User: The target is an HMA (heavy-metal-associated) domain-containing protein from Marinobacterium. Its site spans a helix, a neighbouring strand and the adjoining loops, and the binder is a nanobody, numbered sequentially along its chain.

Target sequence: MTHEYHFNLVGVSCGGCVKTIETRFAASGEVASAEFDLASKTVIVRTAASSEAIIDLIQDAGYNARLEE

Starting nanobody: EVQLVESGGGLVQPGGSLRLSCAASGRLPNEFLIGWYRQAPGKGRELVAGILVDSSSTGYADSVKGRFTISRDNAKNTLYLQMNSLRPEDTAVYYCAFSSDFWTDNSYRITFYWGQGTLVTVSS

Here is the predicted structure of the unmutated complex.
Amino acid sequence: MTHEYHFNLVGVSCGGCVKTIETRFAASGEVASAEFDLASKTVIVRTAASSEAIIDLIQDAGYNARLEE
Amino acid sequence: EVQLVESGGGLVQPGGSLRLSCAASGRLPNEFLIGWYRQAPGKGRELVAGILVDSSSTGYADSVKGRFTISRDNAKNTLYLQMNSLRPEDTAVYYCAFSSDFWTDNSYRITFYWGQGTLVTVSS
Repeated sequence: MTHEYHFNLVGVSCGGCVKTIETRFAASGEVASAEFDLASKTVIVRTAASSEAIIDLIQDAGYNARLEE
Repeated sequence: EVQLVESGGGLVQPGGSLRLSCAASGRLPNEFLIGWYRQAPGKGRELVAGILVDSSSTGYADSVKGRFTISRDNAKNTLYLQMNSLRPEDTAVYYCAFSSDFWTDNSYRITFYWGQGTLVTVSS
């Protein structure tokens, strides 16, 4: 079952930050898609994994996230 | 839409070799990471080898370094995984994945495309 989570990001200010998170998402094999908005500092993630698992991936990349919903 | 078809899996003895292929039916705009993943029975999926397209850097899981080689033929739009010195613990379903990232208006989107998998069995 694929979930759609909306997260607020902390400490993300540039494309390089997004690329670091993308690499972690790609390595996990658990993310179907992600859409980052640098102006609002948010990401929409489609995944079968839990929101906590996605937060862990973002933290492993060096950033913080909070689930909006 | 891009479709990915893996081939080259099969049964092989320990110490043997296999070459996996992943044919892509179309070209993704702004390819980011293309790679091979595997999933052993009862385990999670793990990245085995990947190419970061922008920098052409390759990376490998520690468990396969020196034994596996990832390569890509851009003209044929095909990704390869050469697997040498195979071990029973390499037994898994192997998946290829292509990812694309790009800017749309005021957002940055990544999308992952997965193949259906090809089984590799390493046993005596």

How do they meet?

Expert: All structures and outcomes here come from computation, not from experiment. The binder's CDR3 runs along the target strand, with Tyr108, Ile110 and Phe112 making backbone hydrogen bonds to target Phe36, Ala34 and Ala32, respectively. CDR1 and framework residues cover the helix and the loop after it. This design is the initial baseline, and any mutant that improves on the baseline replaces it.

User: What happens with binder Asn106 to Val, Ser107 to Leu and Phe112 to Tyr?

Expert: Predicted binding is weaker. In the baseline's CDR3, Asn106 grazes target Asp37 and Leu38, Ser107 hydrogen-bonds to target Glu35, and Phe112 rests against target Phe25, Ala26, Val31 and Ala32. The mutant cannot be placed reliably, so its contacts are unknown and no single substitution can be blamed.

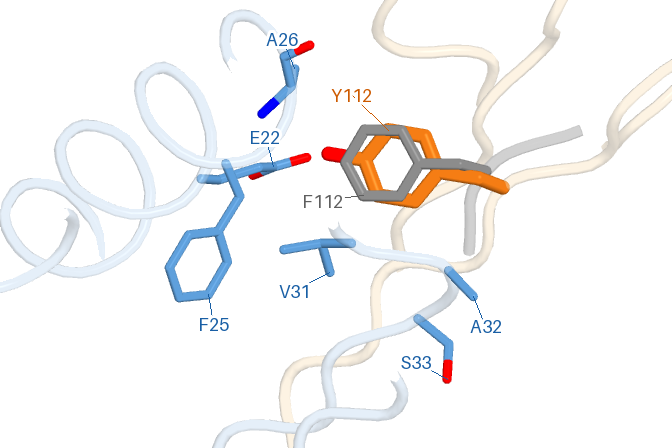
Binder Phe112 to Tyr near target Phe25, Ala26 and Val31, with the old side chain gray, the new one orange and target residues blue. Throughout, dashed lines are the polar contacts of just the one model drawn; some don't hold up in repeat predictions, and the text doesn't count them.

User: And Asn106 to Lys, Ser107 to Asn and Tyr108 to Trp?

Expert: This is a predicted loss. Binder Tyr108 lies against target Val18 and Phe36 and hydrogen-bonds to Lys19. Tryptophan is bulkier and lacks the hydroxyl, but the new arrangement is uncertain, and the other substitutions could matter as much.

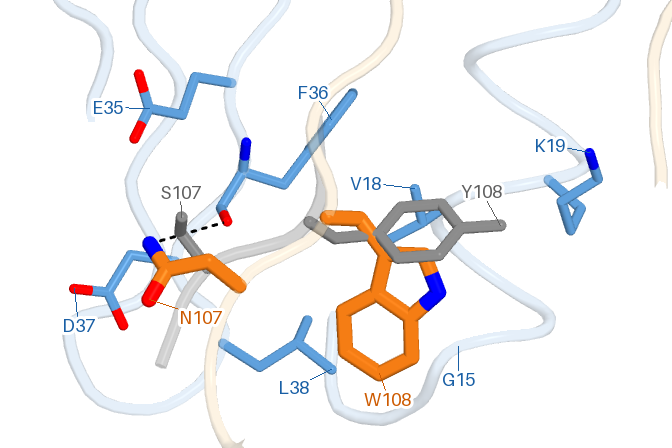
Binder Tyr108 to Trp and Ser107 to Asn, with target Val18, Lys19, Glu35 and Phe36.

User: What about Phe32 to Ala, Ile110 to Arg and Phe112 to Arg?

Expert: The modelled interaction gets weaker. Phe32, in CDR1, covers target Lys19, Glu22 and Thr23, while Ile110 sits against target Glu22, Ala34 and Phe36. No dependable complex emerges. Removing a ring and putting charges at largely nonpolar contacts could both hurt, but their effects cannot be separated here.

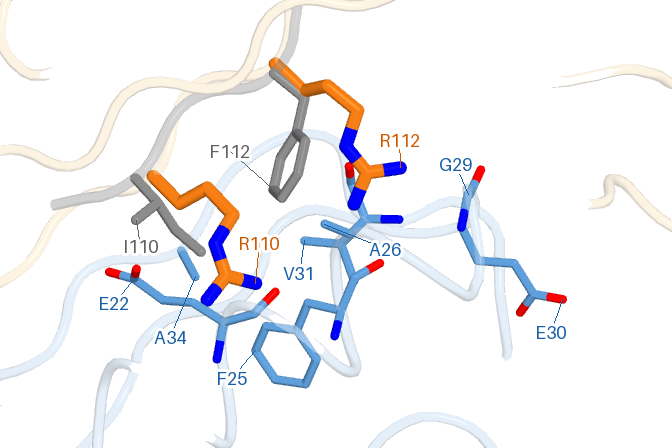
Binder Ile110 to Arg and Phe112 to Arg, overlaid on the baseline pose beside target Glu22, Phe25, Val31 and Ala34.

User: What does Thr111 to Ile do?

Expert: It lowers predicted affinity. This CDR3 threonine only brushes target Ala32 and Ser33, and the isoleucine's position is unresolved, so the contacts do not explain the loss.

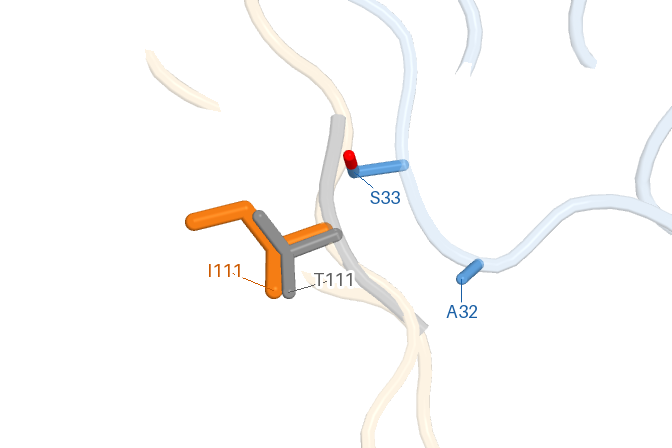
Binder Thr111 to Ile beside target Ala32 and Ser33.

User: How does Phe112 to Asp fare?

Expert: Predicted binding weakens. The mutant has no trustworthy placement, but aspartate would bring a short, charged side chain to the nonpolar patch around target Ala26 and Val31. It probably gives up the ring's hydrophobic contact while being costly to strip of water.

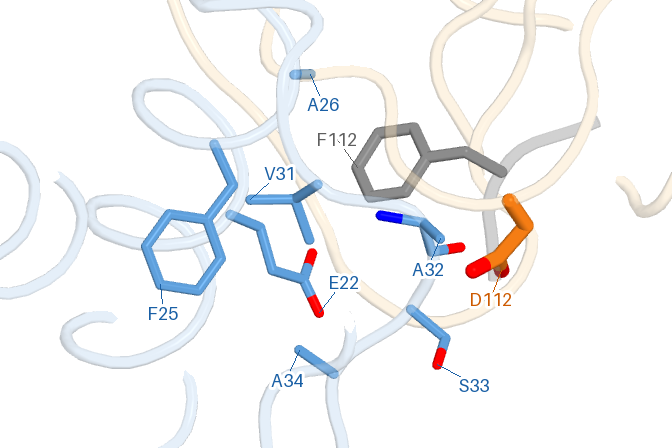
Binder Phe112 to Asp, superimposed on the baseline pose near target Phe25, Ala26 and Val31.

User: And Ile110 to Arg by itself?

Expert: The result is a predicted loss. Arginine might seem a natural partner for target Glu22, but no reliable model shows such a pairing. The isoleucine also touches target Ala34 and Phe36, which suggests a space suited to a compact hydrophobic group.

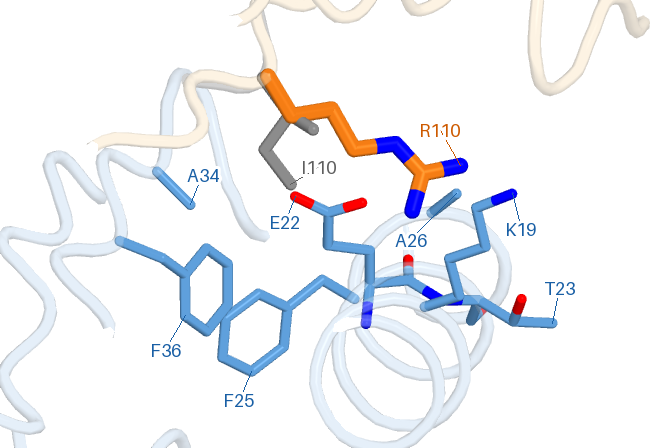
Binder Ile110 to Arg among target Glu22, Ala34 and Phe36.

User: What follows from Ser107 to Thr, Arg109 to Ser and Phe112 to Leu?

Expert: Predicted affinity is lower. In the baseline, target Glu35 has a hydrogen bond from Ser107 and a salt bridge from Arg109. Serine cannot replace that charge, and leucine offers less surface than phenylalanine. Either could contribute, though the mutant's geometry is unsettled.

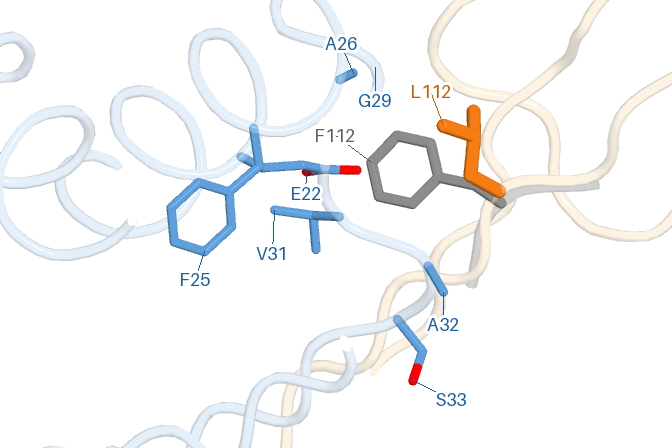
Binder Phe112 to Leu near target Phe25, Ala26, Val31 and Ala32.

User: What about Ile110 to His?

Expert: The modelled interaction weakens. Histidine's contacts cannot be established, but like arginine it brings polar atoms and a different shape to the spot beside target Ala34 and Phe36. Both results point toward a preference for an aliphatic side chain.

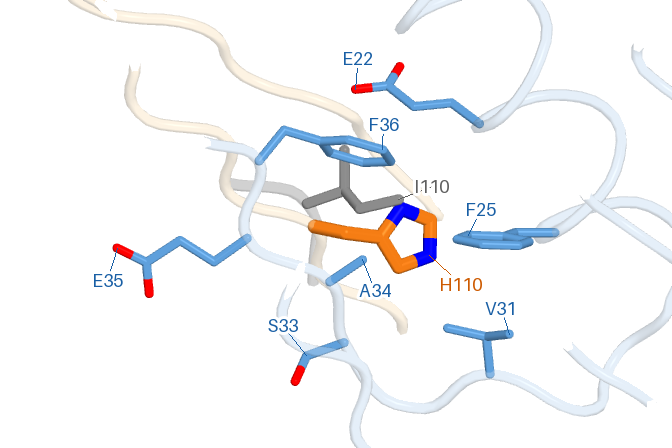
Binder Ile110 to His, laid onto the baseline pose with target Glu22, Ala34 and Phe36.

User: And Phe112 to Trp?

Expert: It gives weaker predicted binding, with no clear docking arrangement. Being aromatic is apparently not enough: the larger ring system may fit poorly where phenylalanine meets target Phe25, Ala26 and Val31.

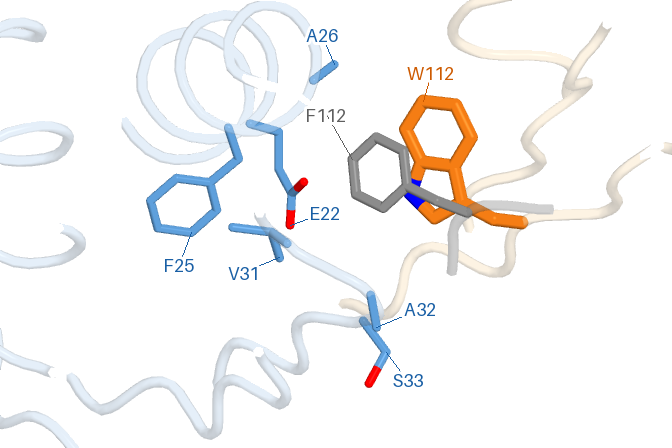
Binder Phe112 to Trp beside target Phe25, Ala26 and Val31.

User: What comes of Leu33 to Phe, Ser99 to Ala and Ser107 to Ile?

Expert: The modelled interaction gets stronger, and this mutant becomes the baseline. Ile107 trades serine's hydrogen bond to target Glu35 for packing across both Glu35 and Asp37. In CDR1, Phe33 does not keep leucine's contact with target Ala26, and CDR3 position 99 has no persistent target contact before or after. Isoleucine's branched side chain favors strand geometry and may help, but the gain belongs to the substitutions together.

Elsewhere, binder Asp101, Ile110 and Phe112 lose their packing against target Glu22, Phe36 and Phe25, respectively.

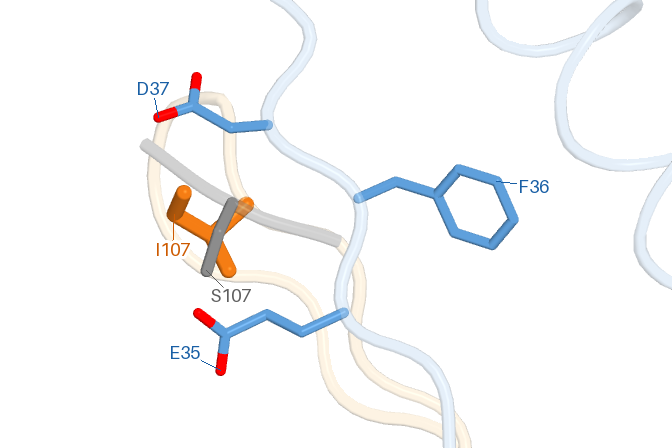
Binder Ser107 to Ile with target Glu35, Phe36 and Asp37.

User: From that baseline, what about Asn106 to His, Ile107 to Asn and Tyr108 to Glu?

Expert: There is a large predicted loss. In the baseline, Asn106 now makes a backbone hydrogen bond to target Leu38, and Tyr108 lies against target Val18, Glu22 and Phe36, hydrogen-bonding to Glu22. The mutant cannot be positioned with confidence. Glu108 might repel target Glu22, and Asn107 might forfeit isoleucine's packing, but neither effect is isolated.

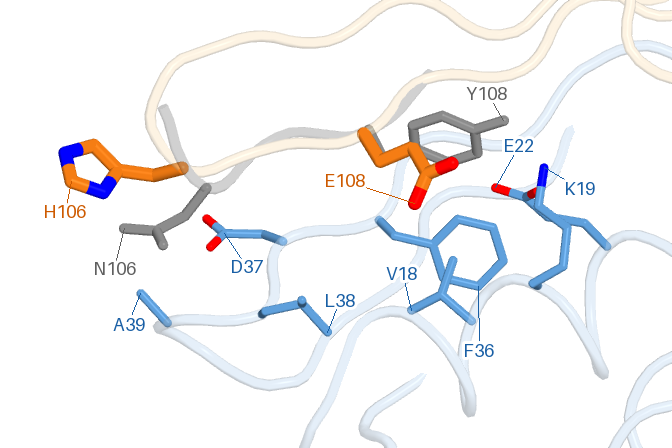
Binder Tyr108 to Glu and Asn106 to His, with target Val18, Glu22, Phe36 and Leu38.

User: How about Phe112 to Val?

Expert: Predicted affinity is much lower. Phenylalanine reaches target Ala26, Val31 and Ala32, whereas the valine mutant has no well-defined placement. Valine is hydrophobic but probably too short, and together with the aspartate and tryptophan results it suggests that a close match of shape matters.

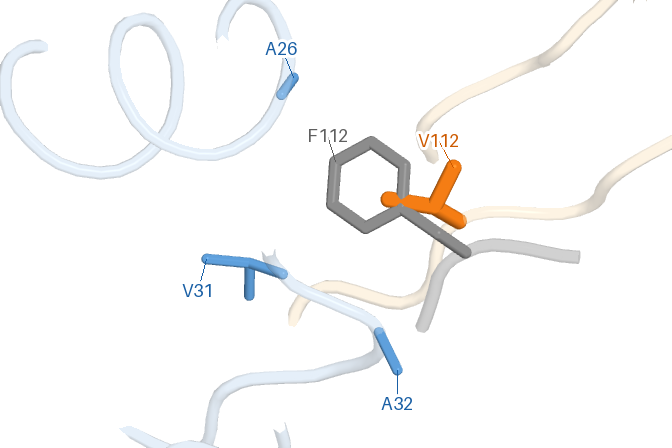
Binder Phe112 to Val near target Ala26, Val31 and Ala32.

User: What does Phe32 to Asn change?

Expert: Predicted binding stays about the same, so the baseline keeps Phe32. Its ring leans on target Glu22, while asparagine only skims Lys19 and Glu22. Binder Thr111 also picks up contact with target Ser33. Either that compensates, or the ring contributes little.

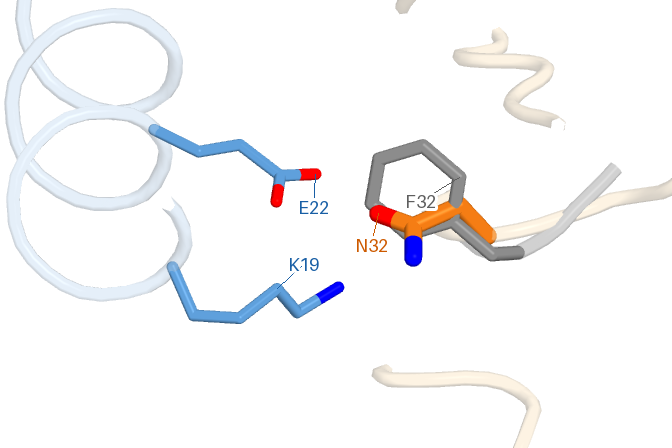
Binder Phe32 to Asn beside target Lys19 and Glu22.

User: And Phe32 to Tyr, Ile107 to Leu and Tyr108 to Leu?

Expert: The modelled interaction is essentially unchanged, and none is carried forward. Tyr32 adds a hydrogen bond to the backbone of target Glu22, while Leu107 touches target Asp37 but not Glu35. Leu108 loses tyrosine's hydrogen bond to target Glu22, yet keeps the packing against Val18, Glu22 and Phe36 and the backbone pairing. Binder Ile110 regains contact with target Phe36. Small gains and losses may cancel.

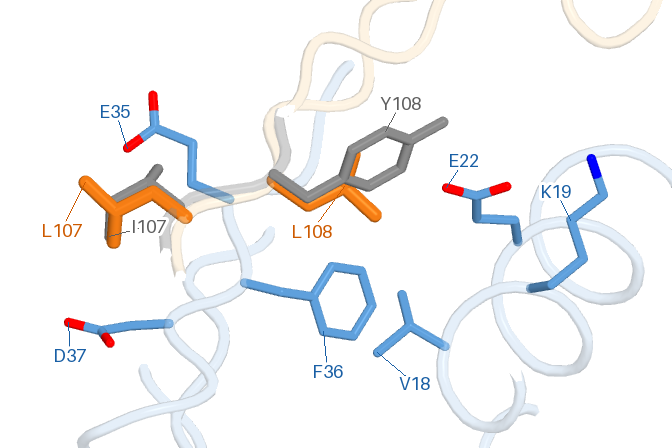
Binder Tyr108 to Leu and Ile107 to Leu, with target Val18, Glu22, Phe36 and Asp37.

User: What happens with Phe112 to Pro?

Expert: Predicted binding is far weaker. No reliable structure results, but proline lacks both the aromatic ring and a backbone NH. It plausibly sacrifices the contact with target Ala26 and Val31 and disturbs the backbone pairing with Ala32.

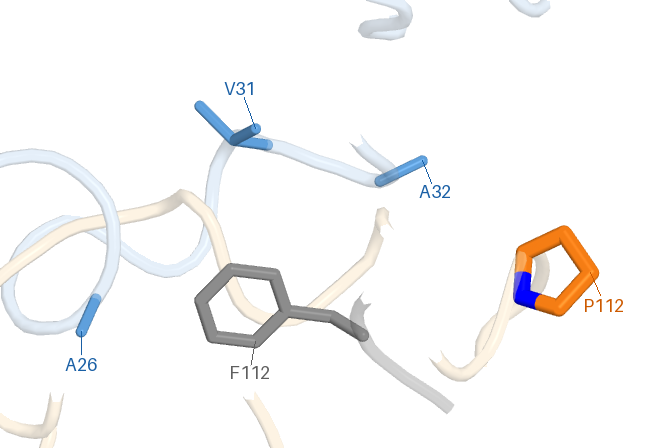
Binder Phe112 to Pro, overlaid on the baseline pose by target Ala26, Val31 and Ala32.

User: And Asn106 to Arg?

Expert: Predicted affinity holds roughly level, and Asn106 stays. Arginine preserves the backbone hydrogen bond to target Leu38 and the contact with Ala39, and adds a salt bridge to Asp37. That bridge may only repay the cost of desolvating and ordering a flexible side chain.

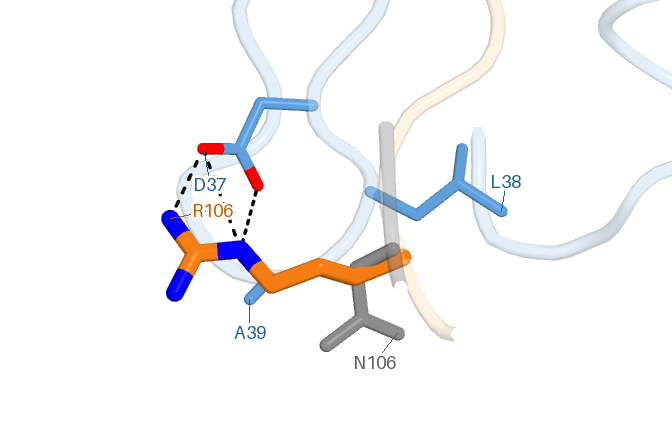
Binder Asn106 to Arg with target Asp37, Leu38 and Ala39.

User: What about Asp101 to Ser?

Expert: This brings a large predicted gain and becomes the baseline. Neither the aspartate in the preceding baseline nor the serine touches the target consistently, so direct contacts do not explain it. In the starting design, this CDR3 aspartate formed a salt bridge with target Lys19 but also lay close to the like-charged Glu22. Removing its charge may ease repulsion or let the loop settle better.

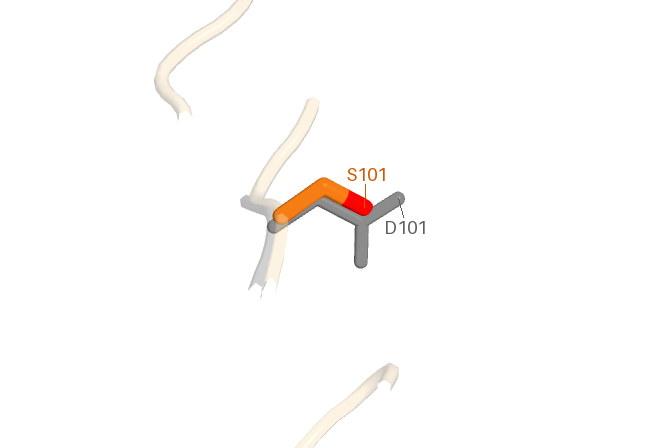
Binder Asp101 to Ser, with no target residue near enough to be drawn.

User: Which design is best overall?

Expert: The one carrying Leu33 to Phe, Ser99 to Ala, Asp101 to Ser and Ser107 to Ile. Its predicted binding is far stronger than the starting design's, though confidence in the modelled interface is moderate. Here binder Phe33 touches target Ala26, and Tyr108 hydrogen-bonds to both target Lys19 and Glu22.

Final nanobody: EVQLVESGGGLVQPGGSLRLSCAASGRLPNEFFIGWYRQAPGKGRELVAGILVDSSSTGYADSVKGRFTISRDNAKNTLYLQMNSLRPEDTAVYYCAFASSFWTDNIYRITFYWGQGTLVTVSS

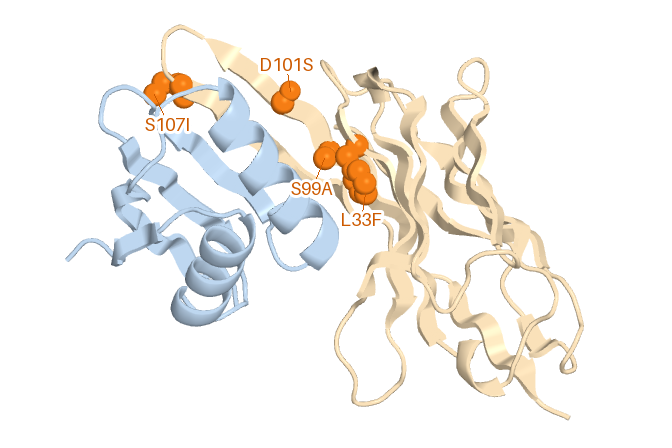
The whole final complex, with the target pale blue, the binder pale orange and side chains that differ from the start as orange spheres.

User: So what does this target want from a binder?

Expert: The predictions favor a CDR3 that pairs its backbone with target Ala32, Ala34, Phe36 and Leu38 while setting hydrophobic side chains between strand and helix. They favor phenylalanine at binder position 112, isoleucine at 110 and tyrosine at 108, where leucine is tolerated in one combination. Neutral serine is strongly preferred to aspartate at 101, and threonine is preferred to isoleucine at 111.

The best model also has Ile107 across target Glu35 and Asp37, Arg109 paired with target Glu35, and framework Tyr37, Leu47 and Trp114 around the end of the target helix, though their separate contributions are untested. Binder positions 32 and 106 appear more permissive, and an added salt bridge at 106 brings no clear predicted gain.

The predictions argue against charged or polar replacements at 110, and against smaller, larger, charged or backbone-disrupting ones at 112.